# Shaping a nanobody against PatD

The target is PatD, a heterocyst frequency control protein from Cyanobacteriota. The site is a mostly helical surface with neighboring loops.

Target sequence, possibly one domain of the protein: MILSEDRRQCYQELQRALEQLQRTAAQDNLDRAALAIEYTKVQQFFGNQIMKAESDELDASETPPEQSYLTEIHKQLRLLGTDVTFLQASRQPATAEARQTATIARLNTLIGYCGALLQKNSGSSGPAQIQN

Starting nanobody: EVQLVESGGGLVQTGDSLRLSCAASGSIYSEDVFAWFRQAPGKQRELVARVTNSDLTSYADFAKVRFTISRDTAKQTVYLQMSSLRPEDTAVYYCAVFDSDGDYWGQGTQVTVSS

Modelled complex:
């Protein structure tokens, strides 16, 4: 559905932060402190800038597709927090390495949700703006 | 459901190169992460390398110089190019795919490096 310019900028910023978090999660020697700090920033940004602004301001139209993505993003961010907590406490390398790999995959999914939202917001210009 | 079939294992000599392949079938998504793990006798399974859909890679310390992971999305195939093989690389090598809902593993391929 169509996003306001402010919400579009929020999802762009969320996507960039998730991409950074994924680079940290994929490091050959995982910096667990950096991972936790970066996750906390992502969660706070999402809560404060995306979820709070969305709360009660839906239009008279049907529930927009944005809410379906927000529900999934919220779920995946909560599960990501569980992954980060596990990795902070882990003492067994084999289970940590598998969880770290699953964490990278979860970050791919989250980045993809942001990408889908941003791509669908291009409807204001429409296909009719093809200048060729 | 994802199914993974490894191939390319075998007996080689110290210093040899070997390429492992992993053919994936079923529902593979662009967000999935492919990985190689290995398990030597009496040891825990350990990560060798992983690769994302955007070619972001990471490697265990023992693999950083000698091994390269890559994927061919068109063929749904993941490779592990191993060079300068050593006897301590002797293990069963497992291909794995991770998504946000779970992980899938192949049955493994044996690599044996003679001195």
């Amino acid at each position: 559905m169509i996003l306001s310019e402010d919400r579009r900028q929020c999802y762009q910023e969320l996507q960039r932060a998730l991409e950074q978090l994924q680079r940290t999660a994929a490091q050959d020697n995982l910096d667990r402190a950096a991972l936790a700090i970066e996750y906390t920033k992502v969660q706070q940004f999402f809560g404060n800038q995306i979820m709070k602004a969305e709360s009660d301001e839906l239009d008279a139209s049907e529930t927009p597709p944005e809410q379906s993505y927000l529900t999934e993003i919220h779920k995946q961010l909560r599960l990501l927090g569980t992954d980060v907590t596990f990795l902070q406490a882990s003492r067994q390398p084999a289970t940590a390495e598998a969880r770290q790999t699953a964490t990278i995959a979860r970050l791919n999914t989250l980045i993809g949700y942001c990408g889908a939202l941003l791509q669908k917001n291009s409807g204001s210009s429409g296909p009719a703006q093809i200048q060729n | 459901e994802v199914q993974l079939v490894e191939s390319g294992g075998g007996l080689v000599q110290t210093g040899d190169s070997l390429r492992l392949s992993c053919a994936a079938s079923g529902s593979i998504y662009s967000e999935d992460v492919f990985a190689w793990f290995r398990q030597a006798p009496g040891k825990q399974r350990e990560l060798v390398a992983r690769v994302t859909n955007s070619d972001l890679t990471s490697y265990a310390d023992f693999a950083k110089v000698r091994f390269t992971i890559s994927r061919d999305t068109a063929k749904q195939t993941v490779y592990l190019q191993m060079s300068s093989l050593r006897p301590e690389d002797t293990a069963v090598y497992y291909c794995a795919v991770f998504d946000s809902d779970g992980d899938y593993w192949g049955q493994g391929t044996q690599v044996t490096v003679s001195s």

Numbering runs sequentially along each chain, without an antibody numbering scheme. The starting binder lies against the target's helical stretch from E97 to T109 and also reaches target Q22, A26 and D28. All complexes here are computed models, and all outcomes are predictions rather than measurements.

Every mutation is in the binder. Each mutant is made from, and compared with, the best design so far, called the reference.

## The CDR loops along the helix

What comes of E to N at position 31 with D to T at position 99? In CDR1, E31 rests against target N108 and T109, its backbone hydrogen-bonded to N108. In CDR3, D99 grazes target A105.

Prediction: The pair is expected to enhance affinity greatly and becomes the reference. Both positions keep their contacts. Binder Y29, T73 and S100 now meet target Q129, N132 and T109, respectively, while binder R50 loses its packing with target Q100, and binder L56 with target Q22 and A26. Shedding negative charge may help, but neither mutation can be credited alone.

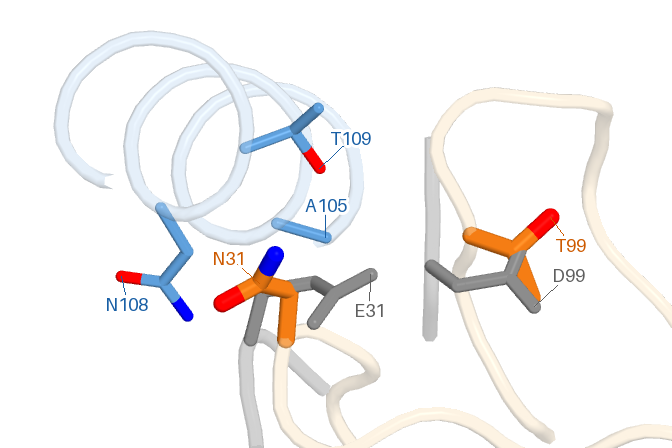
E to N at position 31 and D to T at position 99, with old side chains gray, new ones orange, and target A105, N108 and T109 blue. In every panel, a dashed line is a polar contact in that particular model; only those that persist from model to model count as bonds in the text.

How does R to T at position 50 fare? This CDR2 arginine lies against target T101.

Prediction: It is expected to reduce affinity sharply. The mutant has no reliable modeled placement, perhaps because threonine lacks arginine's reach and charge.

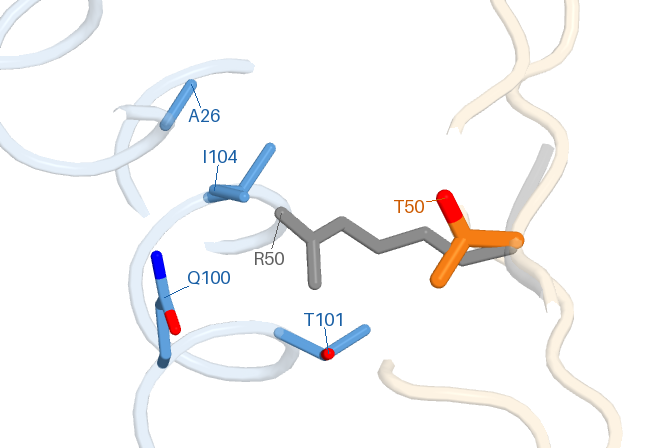
R to T at position 50, overlaid on the reference pose beside target A26, Q100, T101 and I104.

What about S to V at position 30 with V to L at position 33? The backbone of S30 hydrogen-bonds to target I130 and N132, while V33 nestles against target T101 and A105.

Prediction: A large reduction in affinity is expected, and no clear binding arrangement emerges. Leucine may crowd the helix, though its effect is not isolated.

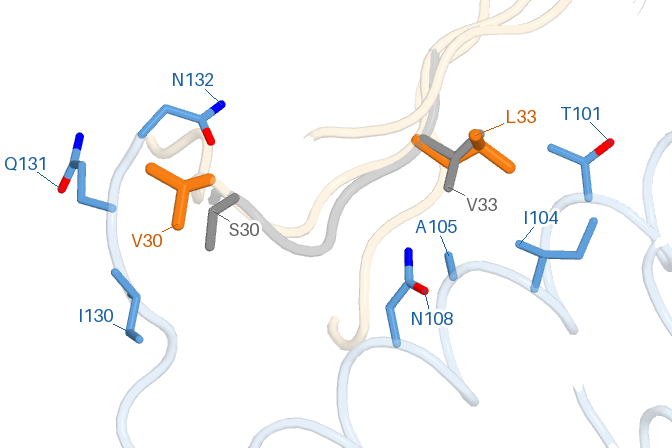
S to V at position 30 and V to L at position 33, overlaid near target T101, I104, A105, I130 and N132.

What follows from N to S at position 31 with R to S at position 50? N31 contacts target N108 and T109, and R50 contacts target T101.

Prediction: This mutant is expected to reduce affinity greatly and cannot be placed with confidence. Losing the arginine is a plausible cause, given the threonine result, but position 31 may contribute.

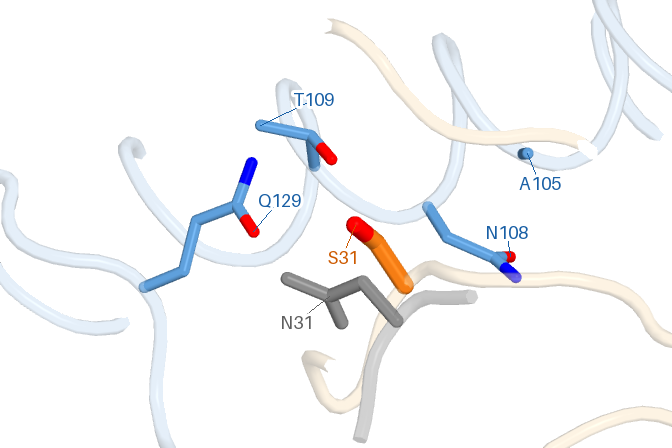
N to S at position 31, overlaid near target A105, N108, T109 and Q129.

## CDR1 and CDR2 at the rim

Does L to Q at position 56 matter? This CDR2 leucine has no consistent target contact in the reference.

Prediction: The mutation is expected to reduce affinity markedly. The binder's placement becomes uncertain, which the contacts do not explain.

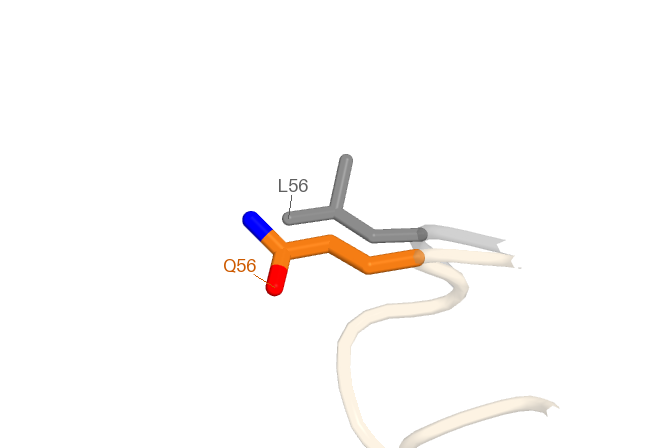
L to Q at position 56, overlaid on the reference pose with no target residue close enough to draw.

What happens with Y to I at position 29 and D to S at position 32? Y29 leans on target Q129 and Q131, whereas D32 has no regular target partner.

Prediction: Affinity is expected to stay about the same, so the reference stands. I29 gives up the tyrosine's contacts, S32 brushes target N108, and binder T73 leaves target N132. Those lost contacts with the target's tail may be worth little here.

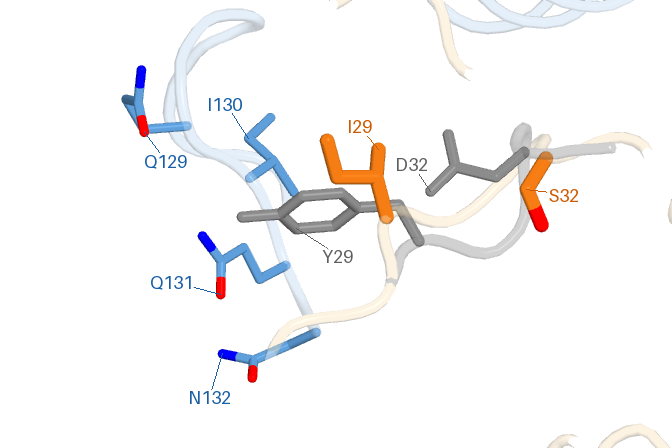
Y to I at position 29 and D to S at position 32, with target Q129 through N132.

And S to I at position 30? The serine's backbone hydrogen-bonds to target I130 and N132.

Prediction: Essentially no change in affinity is expected, and the mutation is not kept. I30 retains the backbone bond to target I130 and rests against I130 and N132, but loses the bond to N132. The gain and loss may cancel.

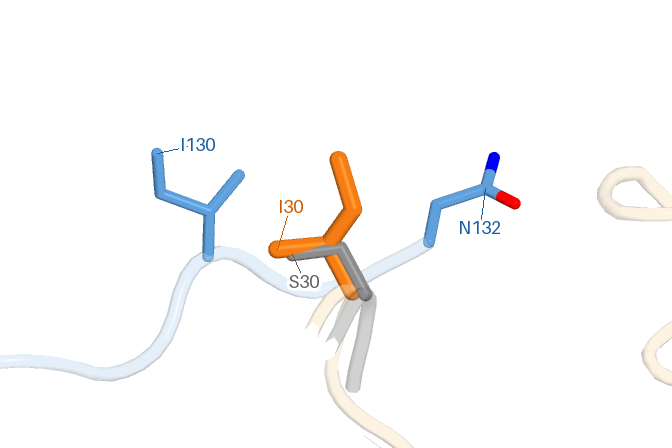
S to I at position 30 beside target I130 and N132.

## The helix face and its borders

What does T to I at position 52 do? This CDR2 threonine makes no sustained contact with the target.

Prediction: It is expected to enhance affinity, and the mutant becomes the reference. I52 packs against target I104, and its backbone hydrogen-bonds to target N108. Binder R50 gains a hydrogen bond to target Q100, while binder N31 loses its packing with target T109. The larger, nonpolar isoleucine probably helps shield the target's hydrophobic I104 from water.

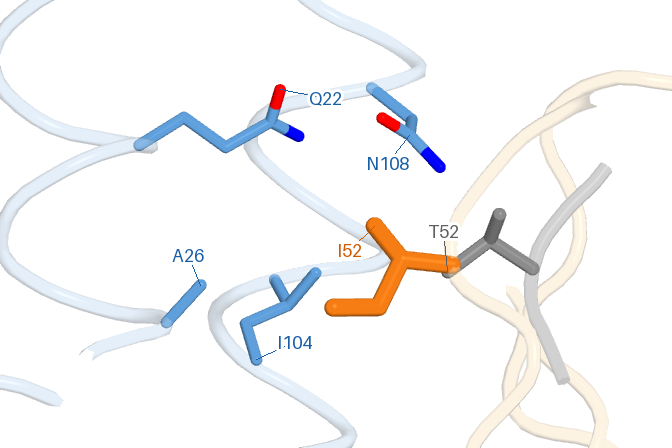
T to I at position 52 with target Q22, A26, I104 and N108.

How about I to L at position 28 with V to Q at position 33? I28 skims target N132, and V33 sits against target T101, I104 and A105.

Prediction: Together they are expected to reduce affinity greatly, leaving no dependable pose. A longer, polar glutamine probably suits this largely nonpolar patch poorly, although position 28 could share the blame.

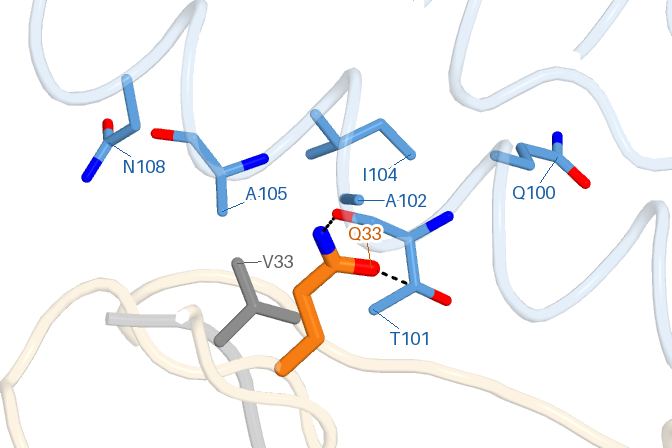
V to Q at position 33 near target T101, I104 and A105.

What does L to Q at position 56 do with binder I52 present? L56 still lacks a consistent target contact.

Prediction: Here it is expected to enhance affinity, and it joins the reference. Q56 lightly touches target Q22 and A26, while binder Y29 loses target Q131. These small changes do not explain the reversal. The two backgrounds differ only at position 52, suggesting that glutamine's effect depends on that CDR2 neighbor.

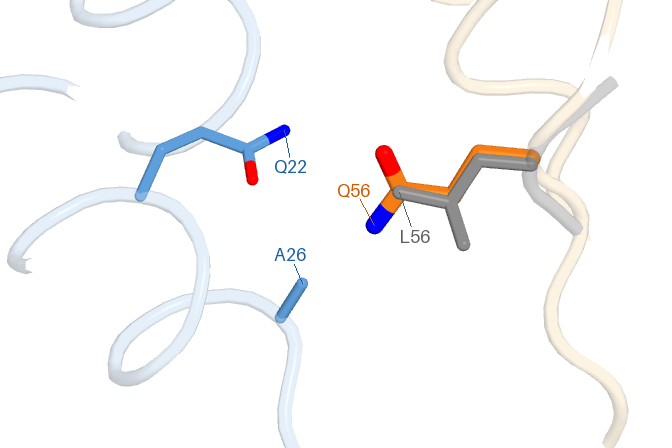
L to Q at position 56 beside target Q22 and A26.

What results from V to I at position 33 with T to V at position 99? V33 contacts target T101, I104 and A105, the last of which T99 just reaches.

Prediction: Affinity is expected to be much reduced. Both new residues keep the same partners, so the contacts give no explanation. Extra bulk at 33 or the lost hydroxyl at 99 could be responsible.

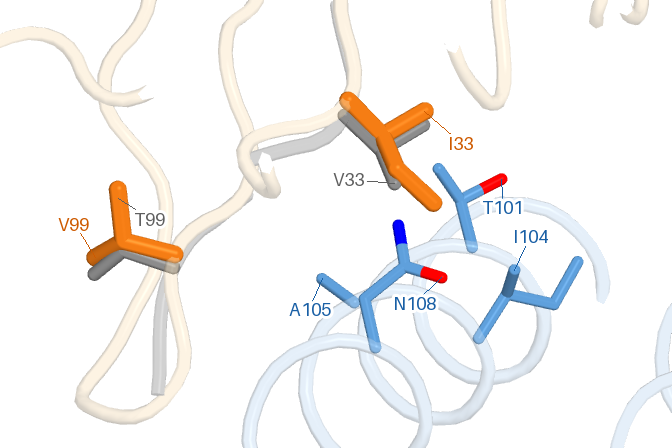
V to I at position 33 and T to V at position 99, with target T101, I104, A105 and N108.

What is the effect of S to D at position 58? This CDR2 serine grazes target D28.

Prediction: A steep reduction in affinity is expected, with no convincing placement of the binder. Repulsion between the new aspartate and target D28, which forms a salt bridge with binder K64, is a likely cause.

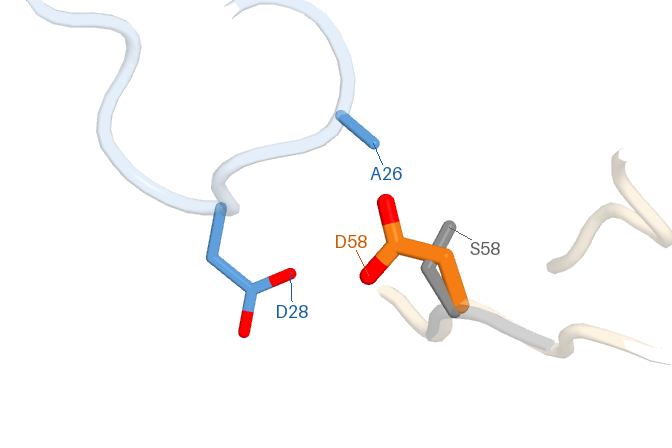
S to D at position 58, overlaid near target A26 and D28.

How does R to N at position 50 combine with I to F at position 52? R50 hydrogen-bonds to target Q100, T101 and the E97 backbone, and lies along T101 and I104. I52 contacts target I104 and N108.

Prediction: The combination is expected to reduce affinity greatly. The binder adopts a different pose, with N50 hydrogen-bonded to target S68 and F52 against target Y69, E72 and Y113. Asparagine is probably too short to maintain arginine's network at the original site.

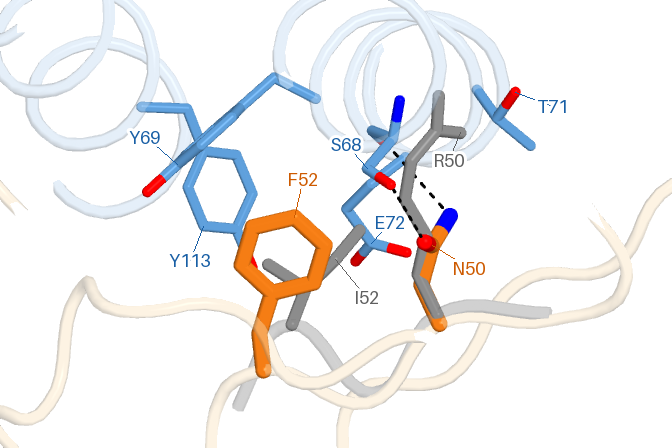
R to N at position 50 and I to F at position 52, with the old binder overlaid, near target S68, Y69, E72 and Y113.

## CDR1 between tail and helix

What about Y to S at position 29? In the current reference, Y29 only brushes target I130 and N132.

Prediction: This is expected to reduce affinity substantially. S29 makes no lasting contact, the pose shifts, and binder R50 loses its packing with target I104. Since isoleucine was tolerated in an earlier paired mutant, a bulky side chain here may support the loop's shape.

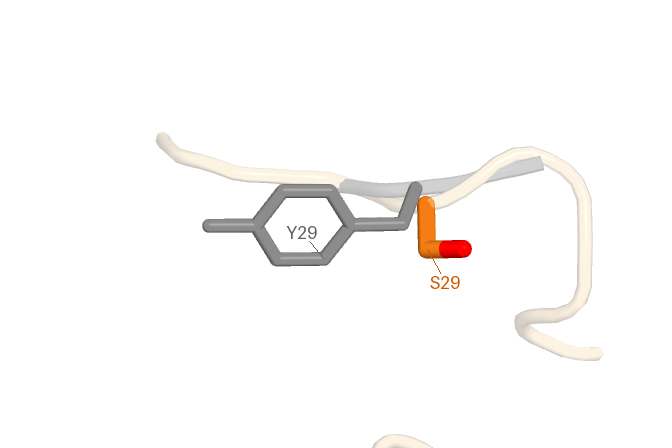
Y to S at position 29, with the old binder overlaid and no target residue close enough to draw.

How does V to R at position 33 turn out? The valine rests on target T101, I104 and A105.

Prediction: Greatly reduced affinity is expected, and the binding geometry is uncertain. A long, charged arginine likely cannot fit where compact valine meets the helix.

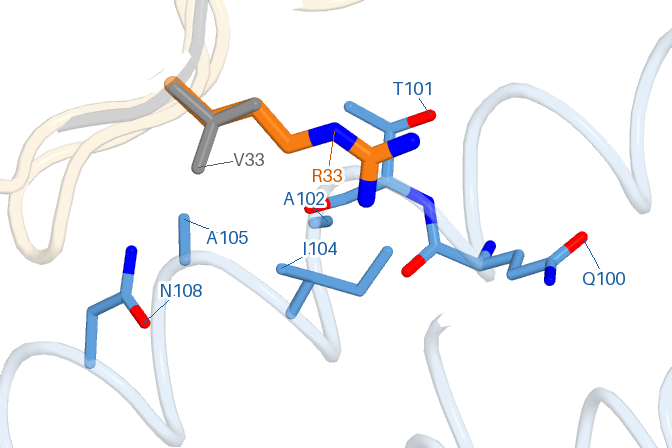
V to R at position 33, overlaid near target T101, I104 and A105.

What if V to R at position 33 comes with Q to L at position 56? V33 contacts target T101, I104 and A105, while Q56 skims target Q22 and A26.

Prediction: The pair is also expected to reduce affinity sharply, again without a reliable pose. Arginine alone did likewise, so it probably accounts for much of the loss.

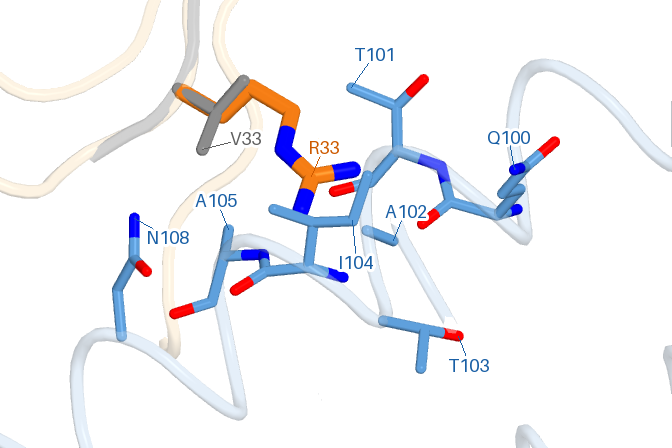
V to R at position 33, overlaid near target Q100 through A105 and N108.

## CDR2 and CDR3 beside the helix

What does I to F at position 52 do alone? I52 lies against target I104, its backbone hydrogen-bonded to target N108.

Prediction: It is expected to reduce affinity greatly. F52 touches target A26 and I104 but loses the backbone bond. Binder R50 gains packing with target Q100, and binder N53 a hydrogen bond to target N108. The rigid ring may displace the loop, at a cost that the added contacts do not repay.

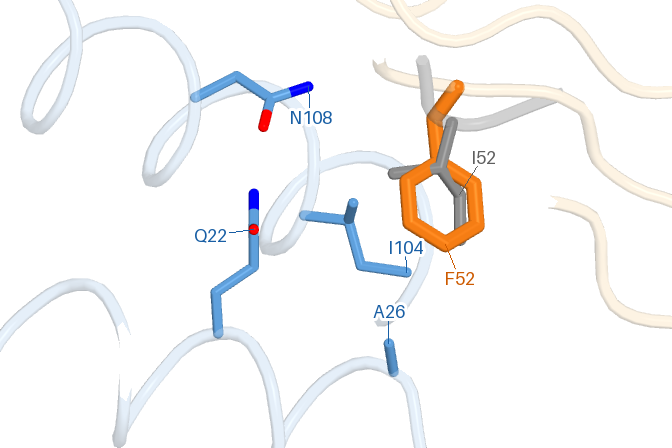
I to F at position 52 with target Q22, A26, I104 and N108.

What comes of D to F at position 103? This CDR3 aspartate makes only glancing contact with target A102.

Prediction: The mutation is expected to reduce affinity, even though F103 settles against target A102. A small alanine may offer too little surface to bury an aromatic ring.

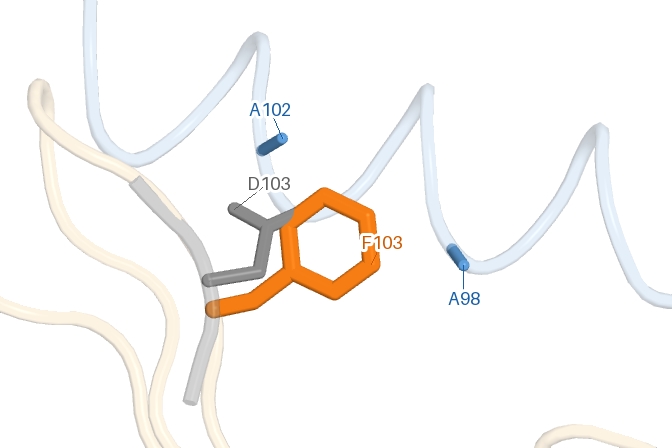
D to F at position 103 beside target A98 and A102.

## The whole interface

The best design carries E to N at position 31, T to I at position 52, L to Q at position 56 and D to T at position 99. Together these are expected to enhance affinity greatly over the start, and the interface is modeled with confidence.

Final nanobody: EVQLVESGGGLVQTGDSLRLSCAASGSIYSNDVFAWFRQAPGKQRELVARVINSDQTSYADFAKVRFTISRDTAKQTVYLQMSSLRPEDTAVYYCAVFTSDGDYWGQGTQVTVSS

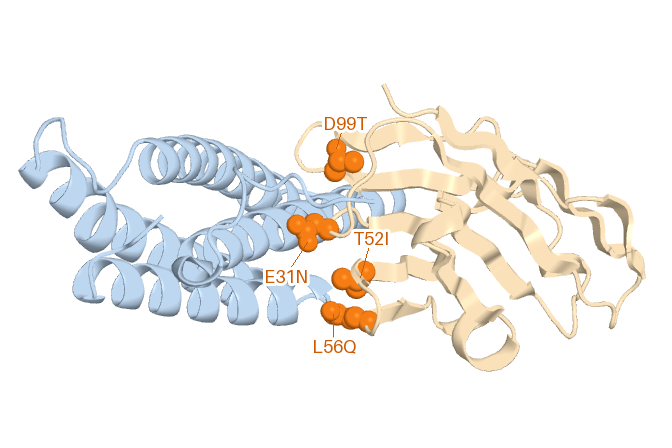
The final complex, with the target pale blue, the binder pale orange and side chains that differ from the start as orange spheres.

The predictions favor a close fit around target T101, I104 and A105. That calls for compact valine at binder position 33, branched, nonpolar isoleucine at 52, and a long arginine at 50 that hydrogen-bonds to target E97, Q100 and T101. Neutral N31 and T99 are favored as a pair in the binder, and Q56 was favored only alongside I52.

Binder F37, L47, F98 and S100 extend the contact along the helix, and binder K64 pairs with target D28, though none of these was varied.

The predictions argue against shortening the binder's R50, or placing arginine at 33, serine at 29, aspartate at 58, or phenylalanine at 52 or 103. Other enlargements at 33 also look unfavorable, although they appeared only in paired mutants.